# Reshaping an antibody against a DUF86 protein

The target is a bacterial DUF86 domain-containing protein: MPRDEAALLDAARFAQNIQDLMQGIDRHHFNSDLRTQSAILYQLTVLGEAVKRLSMEFRQRHLEIEWKAIAGLRDKVTHQYDQVDLDIVWETVQRDIPDFLEKLAPLLPPNPS

The starting antibody Fv, numbered sequentially along each chain: VH: QVQLQESGPGLVKPSETLSLTCTVSGFPISNYYIHWVRQAPGKGLEWLGVINSNGKATYNTPFTSRLTISVDTSKNQFSLKLSSVTAADTAVYYCARGFTMRMDHWGQGTLVTVSS VL: EIVLTQSPDFQSVTPKEKVTITCRASQSIGKLLHWYQQKPDQSPKLLIKHASSLQSGIPSRFSGSGSGTDFTLTINSLEAEDAATYYCQQRLSGLTTFGQGTKLEIK

Predicted complex (target, then binder):
């Protein structure tokens, strides 16, 4: 399997995990759900790492995706003093993650099953 | 080719449970969400709920007490059960798939009439 | 809950006319809005995704625009086959909603 394909599948998996974690959760429940918040932060971290494994050539061929912005989502949600901003996390999971997944979908390698 | 087909009884008596099956083919179900959407005669689309690739279902708020969505992965079948039906539940019921919450393929729909 | 309000509910239109319909969201949804077309007695069909991207196989006379709360669907030269009901859909989080629909009929 090509190196870019493996990184792309990982990025899709991690972004999909965020969608699954947020399924059916409104803002009120999100604000009090430390378990979900912590899981999302972890997924944002590993998503960024997966994007960074993509070759420069692959990323340059697919500029419809802002790869640098995706890689930086974990840092984006952190305030001054390294505190997590739940409003920014909420916005990120509602807009940036689904947008990324829908742009990523046509780039994914065929699923053998 | 991607296919979704709804099936079930066309007539259900008030107070009983409406039960429908969506049989799918042409795609790996583990990668997709399956949505249920209904449309009362002459009315707009109403989203009922969704089930993810792991079998977790989420329901539209008015339906949380009456609606169950499930999956049988060995049969490529998704099920909808709506309890305590009334005439207001008369509608064409659709299943649809999506990679996200966007629905890119729809079944043809099946009409369910709630009548005594 | 995010409410989508379409305008108009109904419009009688003439072939080759430019038609614009709108969808307003009760809160910002970025570009996470999709348009569906439903012809009489048919299932809905995805028309436009992400506010402005045409789905594969959709004629170029269809276009979409907007961001935030205000979105439009435009048919630049209406054809008789475009007589249908059009729905917008938002998809923030694990919950989704449809607009109430806009029915286009040919005069």
């Amino acid at each position: 399997m090509p190196r870019d394909e493996a990184a792309l599948l990982d990025a899709a998996r991690f972004a999909q995990n965020i969608q699954d974690l947020m399924q059916g959760i409104d803002r009120h429940h999100f604000n009090s759900d430390l378990r979900t918040q912590s899981a999302i932060l972890y997924q944002l971290t590993v998503l960024g790492e997966a994007v960074k494994r993509l070759s420069m050539e692959f990323r340059q061929r697919h500029l419809e995706i802002e790869w640098k912005a995706i890689a930086g989502l974990r840092d984006k949600v952190t305030h001054q003093y390294d505190q997590v901003d739940l409003d920014i996390v909420w916005e990120t999971v509602q807009r940036d993650i689904p947008d990324f997944l829908e742009k990523l979908a046509p780039l994914l390698p065929p699923n053998p099953s | 080719q991607v296919q979704l087909q709804e099936s079930g009884p066309g007539l259900v008596k008030p107070s009983e449970t409406l039960s429908l099956t969506c049989t799918v083919s042409g795609f790996p179900i583990s990668n997709y969400y399956i949505h249920w959407v209904r449309q009362a005669p002459g009315k707009g689309l109403e989203w009922l709920g969704v089930i993810n690739s792991n079998g977790k279902a989420t329901y539209n708020t008015p339906f949380t007490s009456r609606l169950t969505i499930s999956v049988d992965t060995s049969k490529n079948q998704f099920s909808l059960k709506l309890s305590s039906v009334t005439a207001a539940d008369t509608a064409v019921y659709y299943c649809a798939r999506g990679f996200t919450m966007r629905m890119d393929h729809w079944g043809q729909g099946t009409l369910v009439t709630v009548s005594s | 809950e995010i409410v989508l309000t379409q305008s108009p509910d109904f419009q009688s239109v003439t072939p080759k006319e430019k038609v614009t319909i709108t969808c307003r969201a009760s809160q910002s949804i970025g570009k996470l809005l999709h348009w569906y077309q439903q012809k009489p007695d048919q299932s809905p069909k995805l028309l436009i995704k992400h506010a402005s991207s045409l789905q594969s196989g959709i004629p170029s006379r269809f276009s979409g625009s907007g961001s935030g709360t205000d979105f439009t669907l435009t048919i630049n030269s209406l054809e008789a086959e475009d007589a249908a009901t059009y729905y917008c859909q938002q998809r923030l989080s694990g919950l989704t909603t449809f607009g109430q629909g806009t029915k286009l009929e040919i005069k």

Every structure and binding effect described here is computed rather than measured.

## 1. Heavy-chain 33, light-chain 94

How does heavy-chain Tyr33→Leu + light-chain Gly94→Ala affect predicted affinity? It is strongly detrimental, so the starting design stays.

Tyr33, in CDR-H1, hydrogen-bonds to target Asp20, while Gly94, in CDR-L3, grazes target Met22 and Gly24. The variant cannot be placed reliably. Leucine's side chain cannot hydrogen-bond and alanine may crowd a close approach, so either could be responsible.

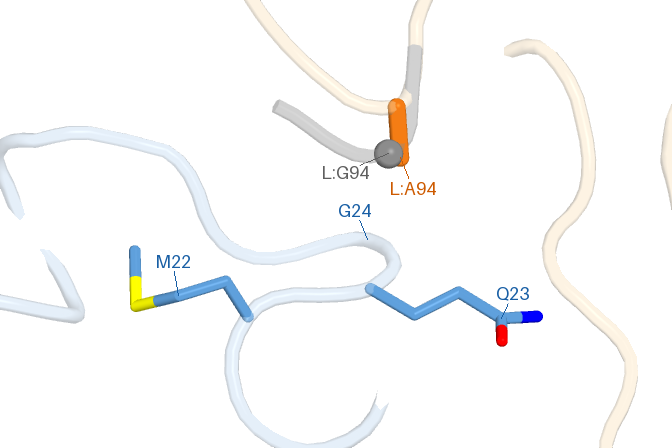
Light-chain Gly94→Ala, overlaid on the earlier pose near target Met22, Gln23 and Gly24, with the old residue gray, the new orange and the target blue. Throughout, dashed lines are the polar contacts of just the one model drawn; a bond that most other predictions lack is treated as absent in the text.

## 2. Heavy-chain 50 and 57

Is heavy-chain Val50→Tyr + Ala57→Ser expected to make the antibody stick better? No, predicted binding worsens, and both changes are dropped.

Both original CDR-H2 residues brush target Gln23. Tyrosine may be too bulky here, but without a dependable model of the variant, that is a guess.

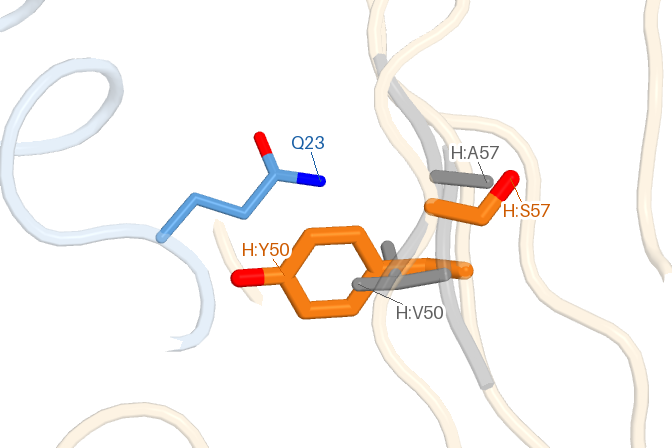
Heavy-chain Val50→Tyr + Ala57→Ser beside target Gln23.

## 3. Light-chain 30 and 91

Is the light-chain Gly30→Asp + Arg91→Met variant a stronger binder than the best design so far? No, it is predicted to be weaker and is set aside.

Gly30, in CDR-L1, has no consistent partner, while Arg91, in CDR-L3, rests against target Pro98. Losing arginine's polar tip may hurt, but the variant's position is too uncertain to tell.

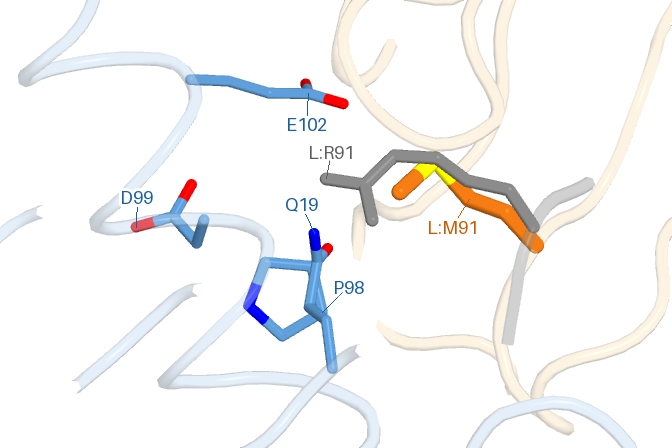
Light-chain Arg91→Met, overlaid on the earlier pose near target Gln19, Pro98, Asp99 and Glu102.

## 4. Light-chain 30 and 92

Is light-chain Gly30→Glu + Leu92→Gly enhancing, neutral or detrimental? It enhances predicted affinity, and both changes carry forward.

Glu30 forms a salt bridge with target Arg27. In CDR-L3, Leu92 lies against target Gln94, whereas Gly92 only skims target Trp90. Light-chain Arg91 gains a hydrogen bond to target Gln94, perhaps using the vacated room. Either change could account for the improvement.

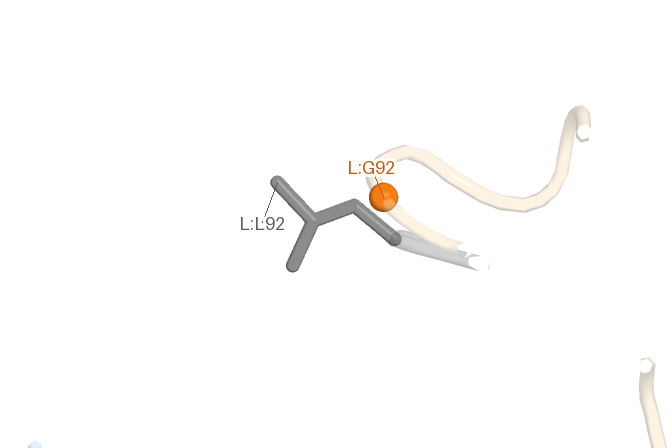
Light-chain Leu92→Gly, with the old binder overlaid on the new pose.

## 5. Heavy-chain 52, light-chain 49

Does heavy-chain Asn52→Gln + light-chain Lys49→Asn tighten the hold? No, computed binding is far worse, and neither is kept.

Asn52, in CDR-H2, hydrogen-bonds to target Asp20 and Gln23, and framework Lys49 forms a salt bridge with target Glu102. No trustworthy complex emerges for the variant. A longer amide could miss its partners, and neutral asparagine cannot supply a salt bridge.

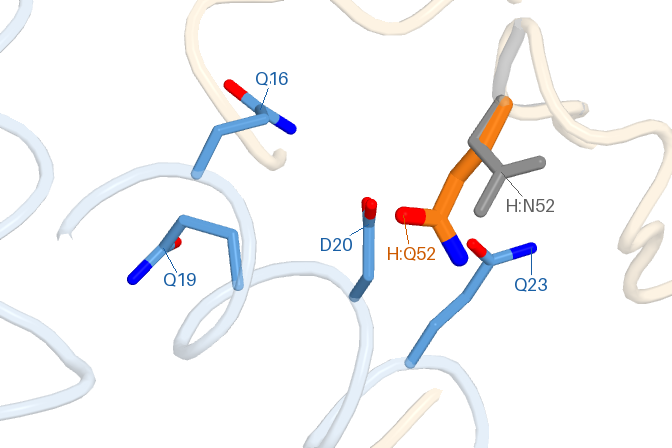
Heavy-chain Asn52→Gln, overlaid on the earlier pose near target Gln16, Gln19, Asp20 and Gln23.

## 6. Heavy-chain 31

Does heavy-chain Asn31→Ile give a stronger binder? Yes, it is predicted to be much stronger and becomes the best design so far.

In CDR-H1, Asn31 scarcely reaches target Gln16 and Leu108. Isoleucine nestles against target Leu101, Ala105 and Leu108, a hydrophobic patch that probably suits a hydrocarbon better than a polar amide. Light-chain Leu32 also gains contact with target Trp90.

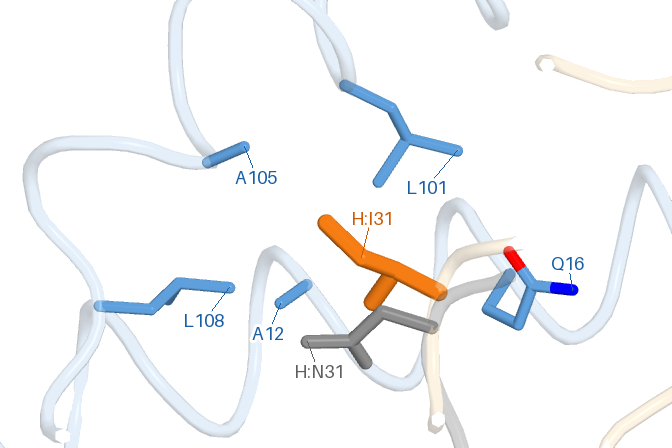
Heavy-chain Asn31→Ile among target Ala12, Gln16, Leu101, Ala105 and Leu108.

## 7. Heavy-chain 33

What is the effect of heavy-chain Tyr33→His on modelled affinity? It is about neutral, so tyrosine stays.

Both rings lie against target Gln19 and Gln23 and hydrogen-bond to target Asp20. Histidine loses tyrosine's bonds to the target backbone but adds one to target Gln16. A polar aromatic ring seems to be enough.

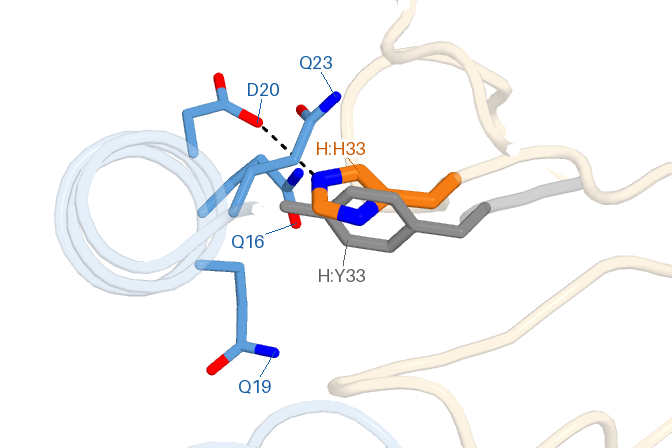
Heavy-chain Tyr33→His with target Gln16, Gln19, Asp20 and Gln23.

## 8. Light-chain 55

Does light-chain Gln55→His help the antibody stick? No, predicted binding stays roughly where it is, and glutamine remains.

Either CDR-L2 residue makes only glancing contact with target Glu102, suggesting a peripheral position. Contacts appear elsewhere, including heavy-chain Pro28 against target Leu108, without evident benefit.

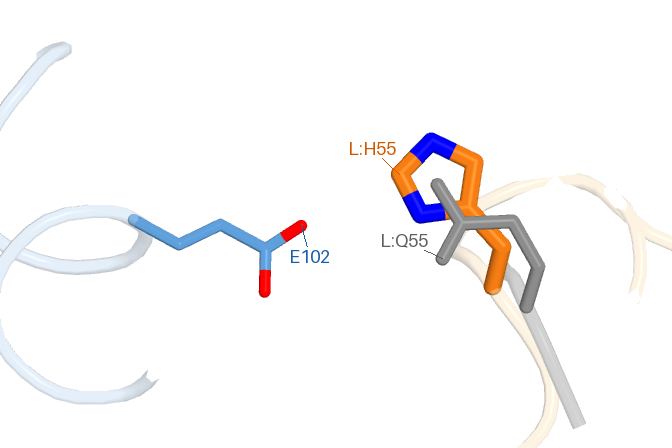
Light-chain Gln55→His near target Glu102.

## 9. Light-chain 30 and 50

Is light-chain Glu30→Asp + His50→Tyr stronger than the best design so far? No, it is computed to be about equivalent and is not adopted.

Aspartate preserves the salt bridge to target Arg27. In CDR-L2, Tyr50 keeps histidine's contact with target Arg95 and hydrogen-bonds to target Asp99 and the backbone of target Gln94. Those bonds may merely repay the cost of displacing water.

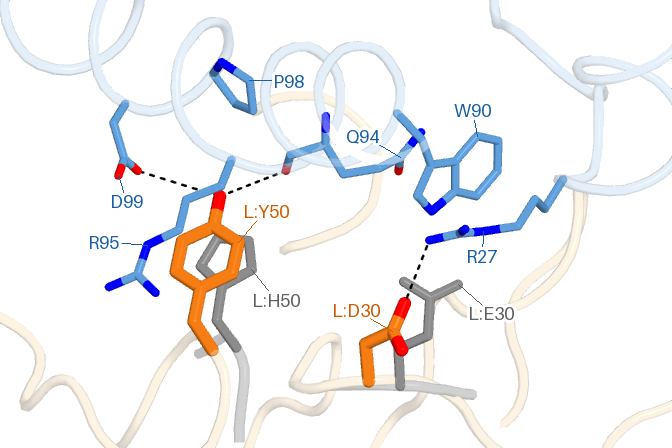
Light-chain Glu30→Asp + His50→Tyr with target Arg27, Gln94, Arg95 and Asp99.

## 10. Heavy-chain 54 and 100

Does heavy-chain Asn54→Lys + Thr100→Ser raise, lower or preserve predicted affinity? It raises it, and both changes are kept.

In CDR-H2, lysine turns a marginal contact with target Asp20 into a salt bridge. In CDR-H3, Thr100 leans on target Gln19, whereas serine hydrogen-bonds to it and touches target Pro98. The charge pairing plausibly helps, though neither change is tested alone.

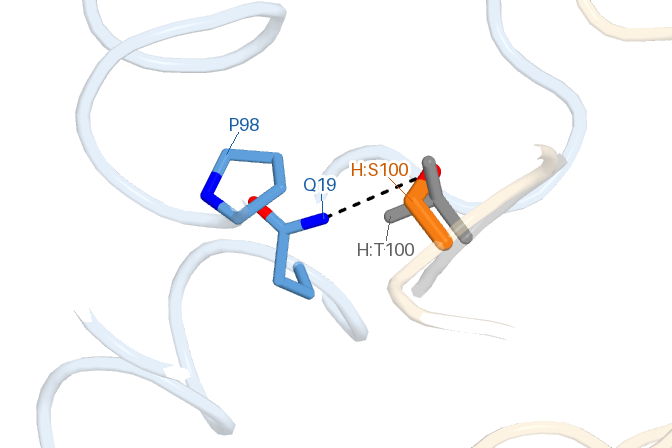
Heavy-chain Thr100→Ser with target Gln19 and Pro98.

## 11. Light-chain 55 again

Does light-chain Gln55→His improve binding in this updated design? No, the prediction hardly moves, and glutamine again stays.

Both residues remain at the fringe of target Glu102, reinforcing the impression that this swap matters little.

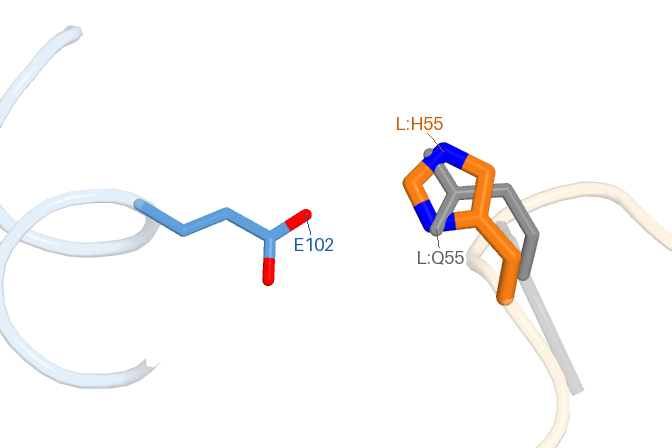
Light-chain Gln55→His beside target Glu102.

## 12. Heavy-chain 58 and 99

Is the heavy-chain Thr58→His + Phe99→Val variant a stronger binder? Yes, it is modelled as stronger and becomes the best design so far.

In CDR-H2, His58 trades threonine's hydrogen bond to target Gln23 for packing, while heavy-chain Lys56 loses its hold on that residue. In CDR-H3, Val99 retains target Leu101 and Glu102 and swaps target Ala105 for Pro98. Light-chain Arg91 gains hydrogen bonds to the backbone of target Met22 and Ile25, so the pair may let the antibody settle differently.

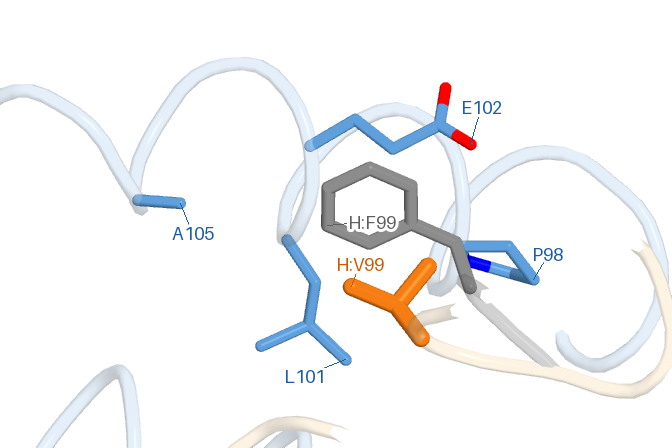
Heavy-chain Phe99→Val with target Pro98, Leu101, Glu102 and Ala105.

## 13. Heavy-chain 33, light-chain 93

How does heavy-chain Tyr33→Thr + light-chain Ser93→Lys affect computed affinity? It is strongly detrimental, and both are discarded.

Threonine loses tyrosine's hydrogen bonds to target Gln16, Gln19 and Asp20 and only brushes target Gln23. Position 93, in CDR-L3, grazes target Asp26 either way. The missing ring is the likelier cause, consistent with the leucine and histidine variants, though lysine may contribute.

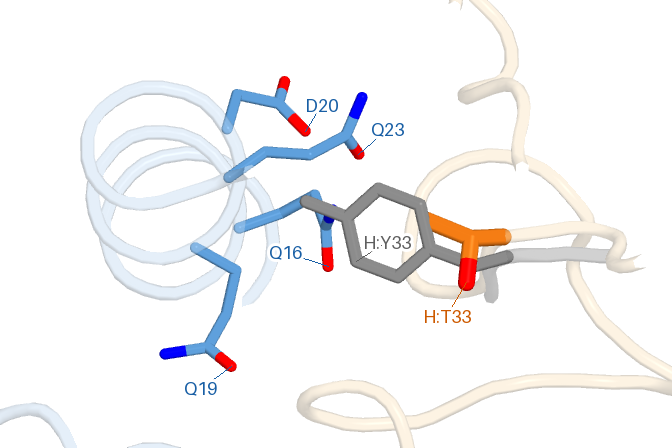
Heavy-chain Tyr33→Thr with target Gln16, Gln19, Asp20 and Gln23.

## 14. Heavy-chain 31 and 99

Does heavy-chain Ile31→Phe + Val99→Leu make the antibody stick better? No, expected binding worsens, so neither is retained.

Phe31 reaches target Leu9 and Gln16 but gives up target Leu101 and Ala105, and Leu99 loses target Pro98. Heavy-chain Pro28, Ile29 and Tyr32 also lose contacts, suggesting that extra bulk disturbs a snug fit.

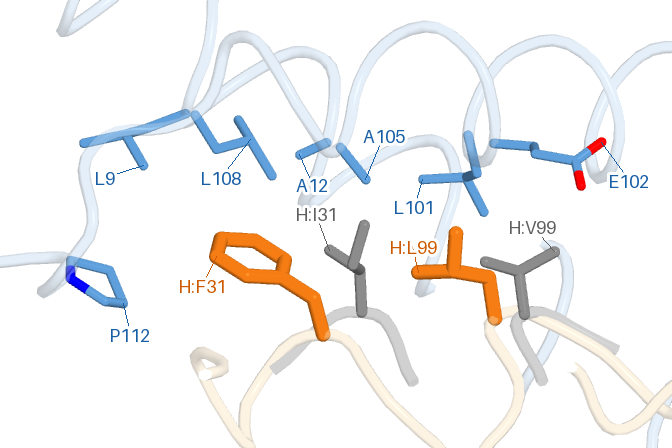
Heavy-chain Ile31→Phe + Val99→Leu among target Leu9, Ala12, Leu101, Glu102, Ala105 and Leu108.

## 15. Heavy-chain 102, light-chain 32

Is heavy-chain Arg102→Glu + light-chain Leu32→Tyr stronger than the best design so far? No, it is predicted to be weaker and is dropped.

In CDR-H3, Arg102 forms salt bridges with target Asp99 and Glu102, whereas glutamate puts a like charge beside the latter. In CDR-L1, Tyr32 keeps leucine's packing against target Trp90 and Gln94 and adds hydrogen bonds to target Trp90 and Glu91. The charge reversal probably outweighs those additions.

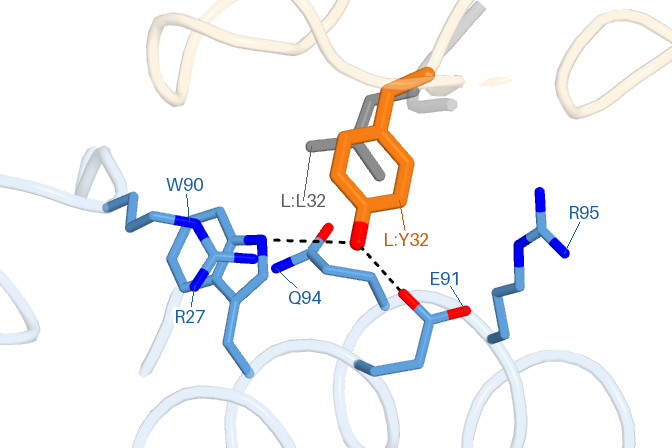
Light-chain Leu32→Tyr with target Arg27, Trp90, Glu91, Gln94 and Arg95.

## What this target wants

The best design overall combines heavy-chain Asn31→Ile + Asn54→Lys + Thr58→His + Phe99→Val + Thr100→Ser with light-chain Gly30→Glu + Leu92→Gly. It is predicted to bind far better than the start.

Its sequence: VH: QVQLQESGPGLVKPSETLSLTCTVSGFPISIYYIHWVRQAPGKGLEWLGVINSKGKAHYNTPFTSRLTISVDTSKNQFSLKLSSVTAADTAVYYCARGVSMRMDHWGQGTLVTVSS VL: EIVLTQSPDFQSVTPKEKVTITCRASQSIEKLLHWYQQKPDQSPKLLIKHASSLQSGIPSRFSGSGSGTDFTLTINSLEAEDAATYYCQQRGSGLTTFGQGTKLEIK

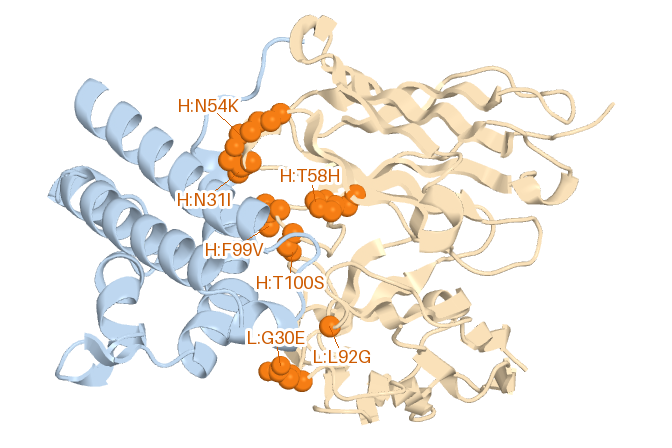
The final complex, with the target pale blue, the binder pale orange and side chains that differ from the start as orange spheres.

The predictions favor moderately sized hydrophobic residues against the target surface around Leu101, Ala105 and Leu108. Heavy-chain Ile31 has the clearest support, because its effect is isolated. Heavy-chain Val99 fits nearby, and enlarging both together weakens predicted binding.

Around target Gln19, Asp20 and Gln23, they favor a hydrogen-bonding ring at heavy-chain 33, either tyrosine or histidine, supported by heavy-chain Asn52 and Lys54. They also favor complementary charges: heavy-chain Arg102 and light-chain Lys49 facing target Glu102, and an acid at light-chain 30 facing target Arg27. Light-chain Arg91 adds hydrogen bonds to the target's backbone and Gln94.

Most of these preferences are inferred from paired changes. Within that limit, the predictions argue against removing the ring at heavy-chain 33, overfilling the hydrophobic patch, or taking positive charge away from target Asp99 and Glu102.